Substitutions in a 68-residue minibinder against a DUF6197 family protein

The target is a DUF6197 family protein from Nonomuraea.

Target sequence: MTTLDHHTIRKDAADTLRRLGWHQGNYIAKGPARTRSYRSVCMVEALGRAAGLPPAALGRSKCPAENMIVQWNAAQDLMIEIAAALGYDPGRGLNPRGFLTNWNDTKGRTFGEVLGALEGGGSA

Starting binder sequence: QSLFKKGKTYEYDDDDIFNIGYLYGDYDVDMEWVNRNTLNIKFTSSDFSQTVIFKKIGKKWKVISIKQ

Structure prediction before any mutation:
Amino acid sequence: MTTLDHHTIRKDAADTLRRLGWHQGNYIAKGPARTRSYRSVCMVEALGRAAGLPPAALGRSKCPAENMIVQWNAAQDLMIEIAAALGYDPGRGLNPRGFLTNWNDTKGRTFGEVLGALEGGGSA
Amino acid sequence: QSLFKKGKTYEYDDDDIFNIGYLYGDYDVDMEWVNRNTLNIKFTSSDFSQTVIFKKIGKKWKVISIKQ
Repeated sequence: MTTLDHHTIRKDAADTLRRLGWHQGNYIAKGPARTRSYRSVCMVEALGRAAGLPPAALGRSKCPAENMIVQWNAAQDLMIEIAAALGYDPGRGLNPRGFLTNWNDTKGRTFGEVLGALEGGGSA
Repeated sequence: QSLFKKGKTYEYDDDDIFNIGYLYGDYDVDMEWVNRNTLNIKFTSSDFSQTVIFKKIGKKWKVISIKQ
């Protein structure tokens, strides 16, 4: 991906889930560090990867490097945008990352629902 | 109330540290590497803050200090 267009990042995040597999319970399925980039991921991790951020970057409160601030801000904005479409209320004290990981991990959540939430509510 | 409690034992592998904060999704996670074997993590929310010092001893990360 060579653009910071929100639509493109959202599509690429869904494609990342299709490629790596969707995971519940962690940003990245547990395993050895050398395979971290290839293991299944939650929706937040997929979004971070699609925005061009290194593994687990969206699990931190600070941008991982000065030269990634554009990617970081796009990913932050997209987390708010996606969470809001799912019912996130910023006035309730939760952050959008925590809302999305809780939503990702909800009992009965399906892969199709997560793909739809990433791509903008459309069914695949 | 408290994410990490004095007197309780906490032990993590490298991947647990890498995924740290997933279970604490409502908290900001601010990592500060002191060196390869010492990591300070500050967990914050609107009215909560706890700084936890992790030290890698052997193959495991252990909590050696809890501040706040």

Every structure and every outcome below is computed, not measured, so each verdict on binding is a prediction.

1. Tell me whether D30W, a substitution on the binder's strand 2, leaves it binding the target better or worse than the reference, which for now is the starting design.

Result: Better, by prediction, and D30W is carried forward. In the reference, the binder's D30 lies against the target's K62 and forms a salt bridge with it. W30 gives up that charge pairing but packs on both S61 and K62 of the target, and the neighboring binder residue D28 gains a hydrogen bond to S61. A likely reason is that the large aromatic side chain covers more of the target than the short acidic one did.

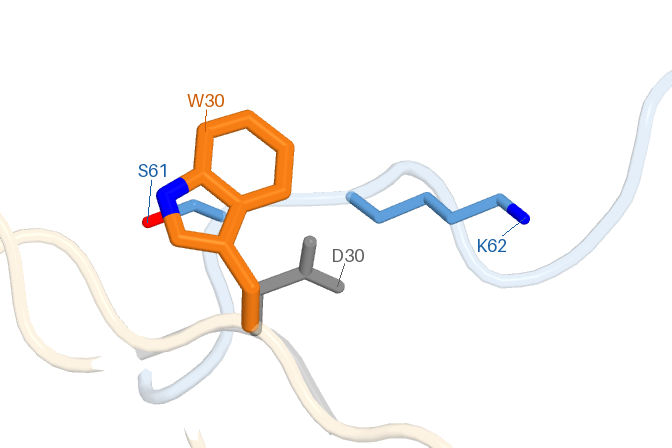
Close-up of D30W, with the old side chain in gray, the new one in orange and the target's S61 and K62 in blue. Only one of the repeated predictions is pictured each time, with dashes for its possible hydrogen bonds; the discussion ignores those that don't recur across predictions.

2. Hey, F18S on the binder's helix 1: good idea or bad idea for binding?

Result: Bad idea; predicted binding drops by a large margin, and the reference keeps F18. That phenylalanine packs on the target's I28, R36, P55 and A56, while its backbone hydrogen-bonds to R60. S18 keeps none of this and has only a hydrogen bond to R36. Nearby, the binder's D15 loses its salt bridge with R36. Serine is small and polar, so it probably cannot fill the greasy site that the aromatic ring occupied.

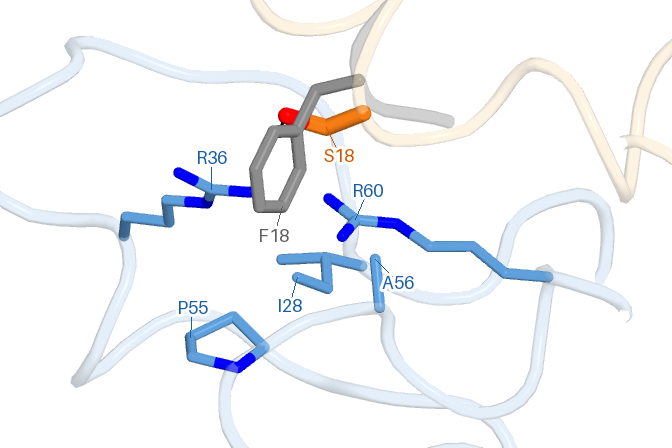
Close-up of F18S, with the target's I28, R36, P55, A56 and R60.

3. Thinking about V29Y, on strand 2 of the binder. Worth it?

Result: Probably not; binding is predicted to fall sharply, and V29 stays. In the reference, V29 pairs backbone to backbone with the target's S61. Y29 trades that for packing on G59 and R97 and a side-chain hydrogen bond to the backbone of G59. Elsewhere the binder's D26 gains a hydrogen bond to N102 and M31 gains one from its backbone to S61, but F18 loses its bond to R60, Y27 its bond to R97, and D28 its bond to S61. Tyrosine is much larger than valine, and its bulk may be what disturbs this edge.

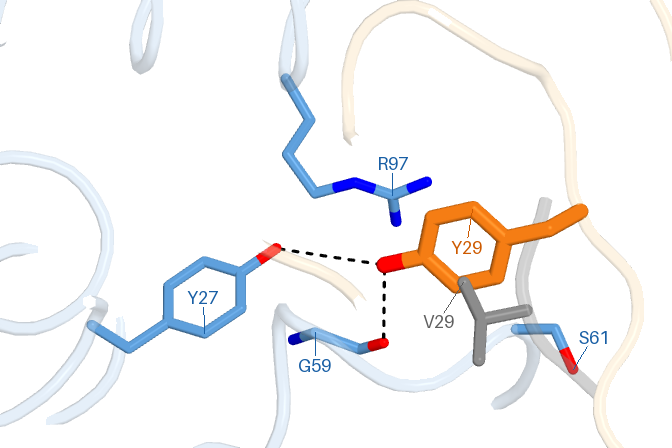
Close-up of V29Y, with the target's Y27, G59, S61 and R97.

4. Does I17A, on helix 1 of the binder, compromise recognition of the target?

Result: Yes, recognition is predicted to be badly compromised, and the candidate is dropped. Contacts do not explain why: I17 only grazes the target's R60, and the model of the A17 candidate is too uncertain to read contacts from. Since I17 is greasy yet touches the target so little, it may matter more to the binder's own packing, which the smaller alanine would weaken.

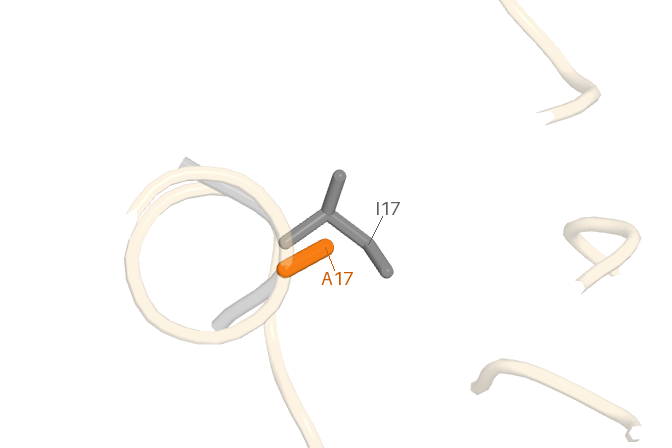
Close-up of I17A, where no target residue is close enough to be drawn.

5. Tell me whether G21E + M31W leaves the binder binding the target better or worse than the reference. G21 is in a loop, and M31 is on strand 2.

Result: Worse, and by a wide margin in the prediction; neither substitution is kept. In the reference, G21 makes slight contact with the target's Y27, and M31 packs on R60. The candidate has no dependable predicted placement on the target, so its new contacts cannot be described. Glutamate brings both size and charge where glycine had no side chain, which may be part of the trouble, but the two changes arrive together and the blame cannot be divided.

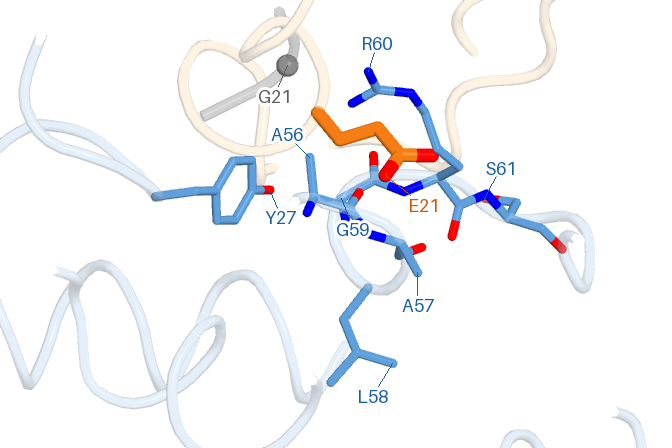
Close-up of G21E, laid onto the earlier design's pose, with the target's Y27, A56, A57, L58, G59, R60 and S61.

6. Hey, Y24W + D26Q, both in a binder loop: good idea or bad idea for binding?

Result: Good idea; predicted affinity rises, and both substitutions join D30W in the reference. The contacts give little explanation. Y24 touches the target's R97 only lightly, and W24 settles on no lasting partner. D26 brushes N95, G98 and N102, while Q26 brushes G93, L94 and N95 instead. Glutamine removes a negative charge and stays polar, but whether that matters is unclear, and nothing here shows which of the two changes brings the gain.

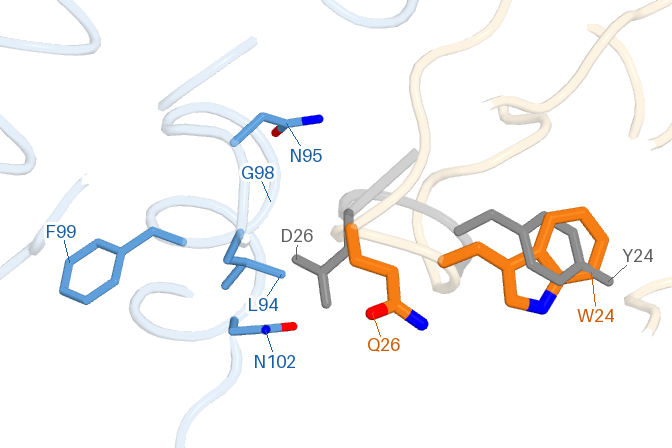
Close-up of Y24W and D26Q, with the target's L94, N95, G98, F99 and N102.

7. Thinking about V29A on strand 2 of the binder. Worth it?

Result: Probably not; a large fall in binding is predicted, and V29 remains. A29 still makes a backbone hydrogen bond to the target's S61, but the mutual backbone pairing seen with V29 is gone, and the neighboring D28 loses its hydrogen bond to S61. Alanine is smaller than valine, so the strand may be held less firmly against the target.

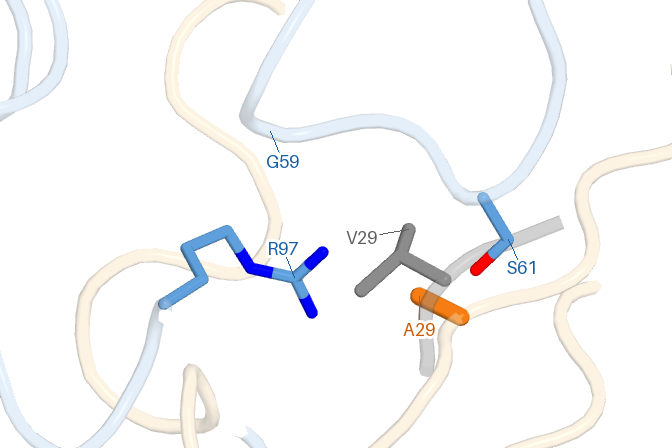
Close-up of V29A, with the target's G59, S61 and R97.

8. Does I17K, on helix 1 of the binder, compromise recognition of the target?

Result: Yes, severely, according to the prediction, and I17 is retained. As before, the isoleucine makes only slight contact with the target's R60, and the K17 candidate cannot be placed reliably. Lysine is long and positively charged, a poor stand-in for a greasy side chain, and it would also sit near an arginine of like charge. The lost contact alone is too small to account for the drop.

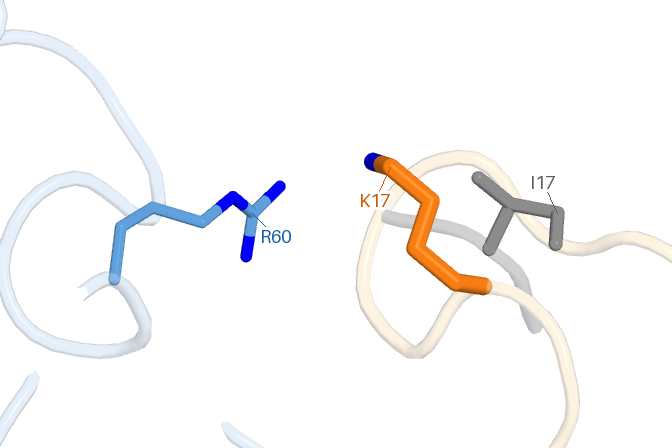
Close-up of I17K, laid onto the earlier design's pose, with the target's R60.

9. Tell me whether N19S + Y22H leaves the binder binding the target better or worse than the reference. N19 is on helix 1, and Y22 is in the loop that follows.

Result: Worse, with a large predicted loss, so both original residues stay. N19 packs on the target's N26 and uses its side chain to hydrogen-bond to the backbone of Y27 and I28. Y22 packs on G25, N26, Y27, C42 and T101, and both packs on and hydrogen-bonds to D105. No trustworthy pose emerges for the candidate. Serine is shorter than asparagine and histidine smaller than tyrosine, so both sites may be underfilled, though the pair cannot be separated.

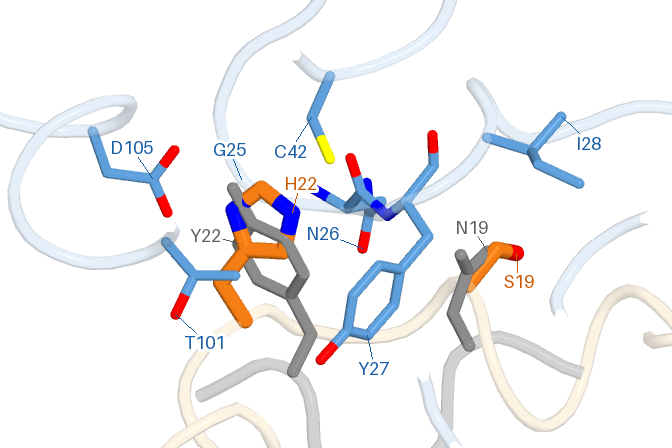
Close-up of N19S and Y22H, with the target's G25, N26, Y27, I28, C42, T101 and D105.

10. Hey, F18Q + Y22D, on helix 1 and in the loop after it: good idea or bad idea for binding?

Result: Bad idea; predicted binding collapses, and the reference is unchanged. The substitutions remove two aromatic residues at once: F18, which packs on the target's I28, R36, P55 and A56, and Y22, which covers the patch around N26, Y27 and D105. The model does not settle on a binding position. Aspartate at 22 would also place a negative charge near the target's own D105, which probably does not help, but the separate effects stay unknown.

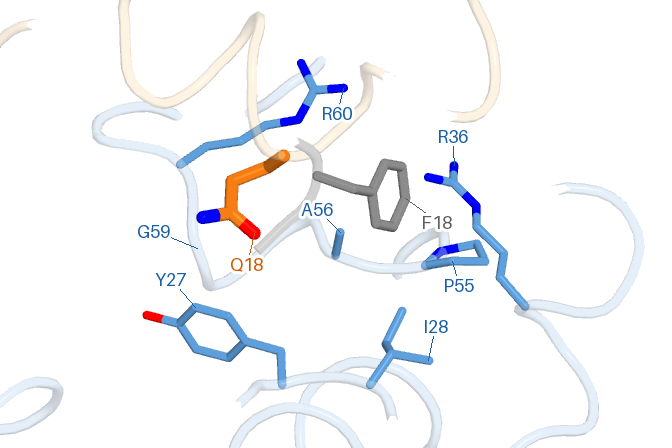
Close-up of F18Q, with the target's Y27, I28, R36, P55, A56, G59 and R60.

11. Thinking about F18H + I20M, on helix 1 and in the adjoining loop of the binder. Worth it?

Result: Probably not; a steep drop in binding is predicted, and neither change is kept. F18 has the broad greasy contact already described, while I20 touches the target's Y27 and R60 only slightly. The candidate's position on the target is too uncertain to interpret. Histidine is aromatic but more polar than phenylalanine, so it may suit I28, P55 and A56 less well. I20M is not tested alone, so its share is open.

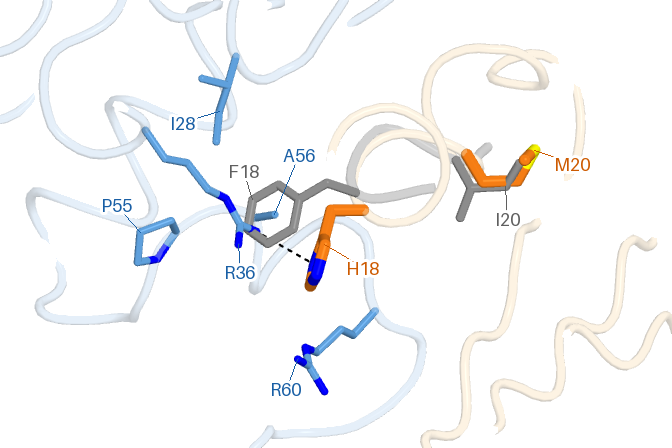
Close-up of F18H and I20M, with the target's I28, R36, P55, A56 and R60.

12. Does F18W + V29L, on helix 1 and strand 2 of the binder, compromise recognition of the target?

Result: Yes, recognition is predicted to suffer greatly, and F18 and V29 both stay. W18 still packs on the target's I28 and R36 and adds A33, but it loses P55, A56 and the backbone hydrogen bond to R60. L29 keeps its hydrogen bonds with S61. Around them, G25 gains a backbone hydrogen bond to R97, while D13 loses its salt bridge with K30 and D15 its salt bridge with R36. Tryptophan is larger than phenylalanine and may shift the helix, though V29L could also contribute.

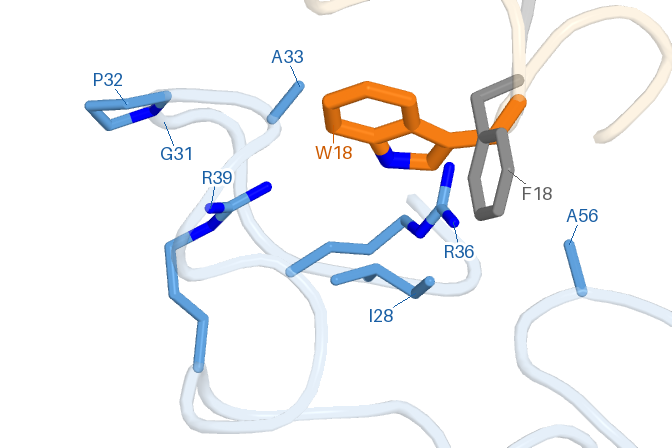
Close-up of F18W, with the target's I28, G31, P32, A33, R36, R39 and A56.

13. Tell me whether Y22F, in the loop after helix 1, leaves the binder binding the target better or worse than the reference.

Result: Worse, by a large predicted margin, and Y22 is kept. This candidate tests position 22 alone. Phenylalanine keeps the aromatic ring but lacks tyrosine's hydroxyl, so it cannot make the side-chain hydrogen bond to the target's D105. That missing bond is the likeliest reason, although the candidate has no firm pose to confirm it.

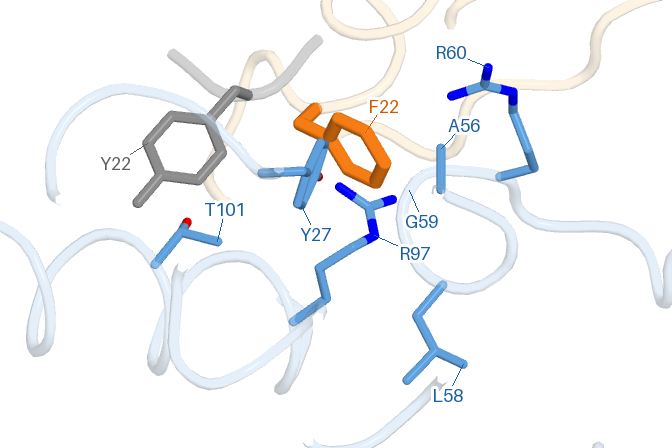
Close-up of Y22F, laid onto the earlier design's pose, with the target's Y27, A56, L58, G59, R60, R97 and T101.

14. Hey, V29S on strand 2 of the binder: good idea or bad idea for binding?

Result: Bad idea; predicted binding drops heavily, and valine holds its place. S29 only skims the target's S61 and R97, and both backbone hydrogen-bonding contacts with S61 disappear. The neighboring D28 loses its packing and its hydrogen bond there too. Serine is smaller and more polar than valine, which probably leaves this strand less well anchored.

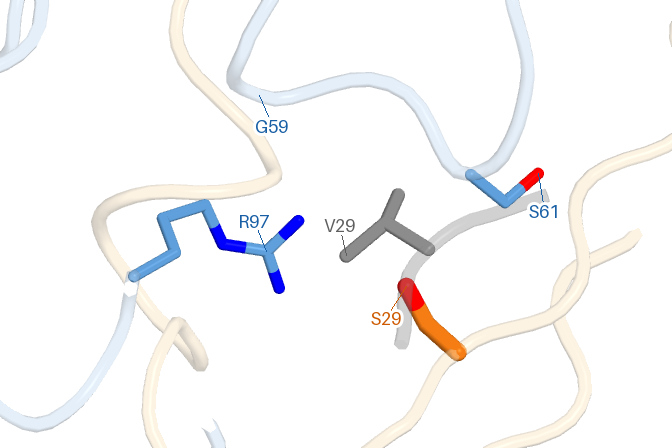
Close-up of V29S, with the target's G59, S61 and R97.

15. Thinking about Y22W, in the loop after helix 1 of the binder. Worth it?

Result: Probably not; binding is predicted to fall far below the reference, which keeps Y22. Tryptophan is aromatic, but it is bulkier than tyrosine and has no hydroxyl to offer D105 on the target. Either difference could matter, and the unsettled model does not choose between them.

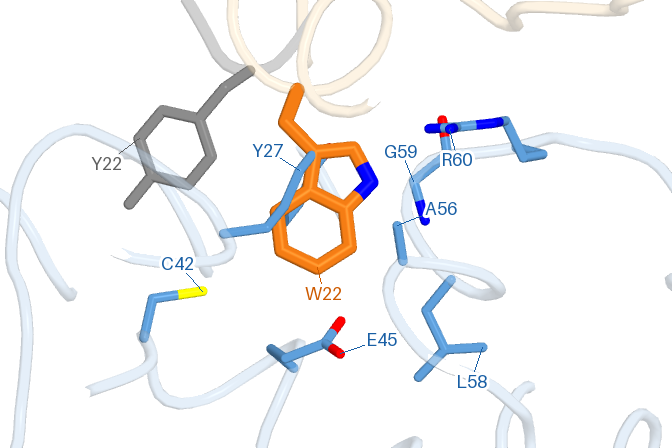
Close-up of Y22W, laid onto the earlier design's pose, with the target's Y27, C42, E45, A56, L58, G59 and R60.

16. Does Y27Q, in the binder loop just before strand 2, compromise recognition of the target?

Result: Yes, strongly, in the prediction, and Y27 stays. The recorded contact is a hydrogen bond from the backbone of Y27 to the target's R97, which glutamine could in principle also make. The contacts therefore do not explain the loss, and the candidate's pose is too doubtful to help. The aromatic side chain may matter in some way not visible here.

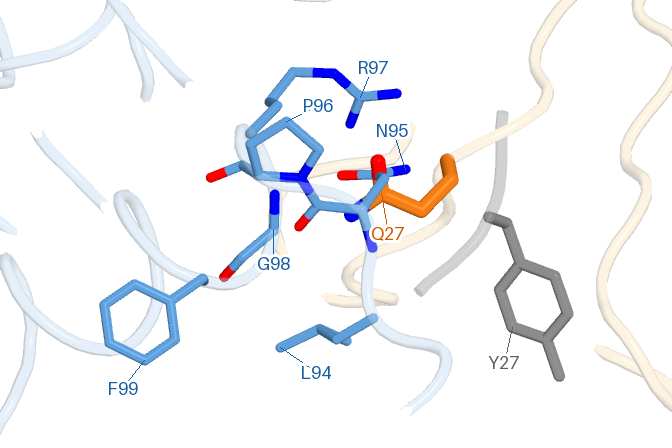
Close-up of Y27Q, laid onto the earlier design's pose, with the target's L94, N95, P96, R97, G98 and F99.

17. Tell me whether G25I + M31A, in a loop and on strand 2, leaves the binder binding the target better or worse than the reference.

Result: Worse, again by a large predicted margin, and both original residues remain. G25 makes a backbone hydrogen bond to the target's N95, and M31 packs on R60. No clear placement is predicted for the candidate. Isoleucine adds bulk where glycine had none, and alanine offers less surface than methionine; either could hurt, and the pairing hides which does.

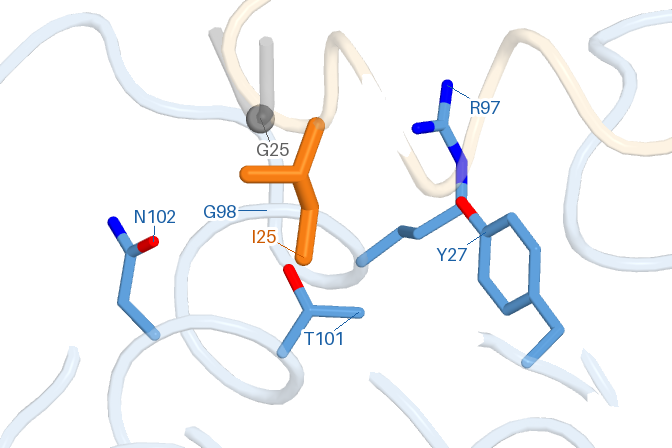
Close-up of G25I, laid onto the earlier design's pose, with the target's Y27, R97, G98, T101 and N102.

The best design overall is therefore the starting binder with D30W + Y24W + D26Q, predicted to bind better than the start.

Final binder sequence: QSLFKKGKTYEYDDDDIFNIGYLWGQYDVWMEWVNRNTLNIKFTSSDFSQTVIFKKIGKKWKVISIKQ

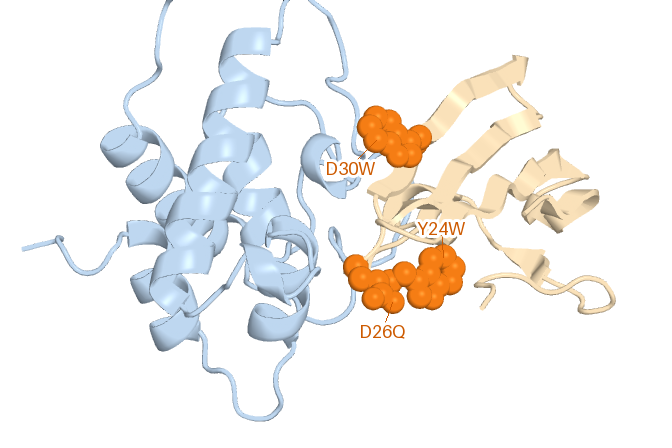
The whole final complex, with the target in pale blue, the binder in pale orange and the side chains that differ from the start as orange spheres.

What does this target want from a binder? The predictions favor an aromatic, greasy side chain at position 18, against the target's I28, R36, P55 and A56. Phenylalanine is the best tried: serine alone fails, while glutamine, histidine and tryptophan fail only in company. Position 22 favors tyrosine, whose ring covers the patch from G25 to Y27 and whose hydroxyl can reach D105; phenylalanine and tryptophan each fall short alone.

At position 29, valine suits the strand beside S61, and alanine, serine and tyrosine are all predicted to be much worse. Leucine is unresolved because it came with F18W. Position 30 favors tryptophan over aspartate, lying across S61 and K62. Position 17 should stay isoleucine, and position 27 tyrosine, even though their contacts do not show why.

The binder's acidic residues D13, D15 and D16 face the target's basic K30, R36 and R39, a sensible match of charge that no candidate tests directly. N19, G21, G25 and M31 changed only in pairs, so keeping them is the cautious choice rather than a proven need. The gain from Y24W + D26Q likewise belongs to the pair. Above all, the predictions advise against small or polar replacements at 18 and against losing the tyrosine at 22.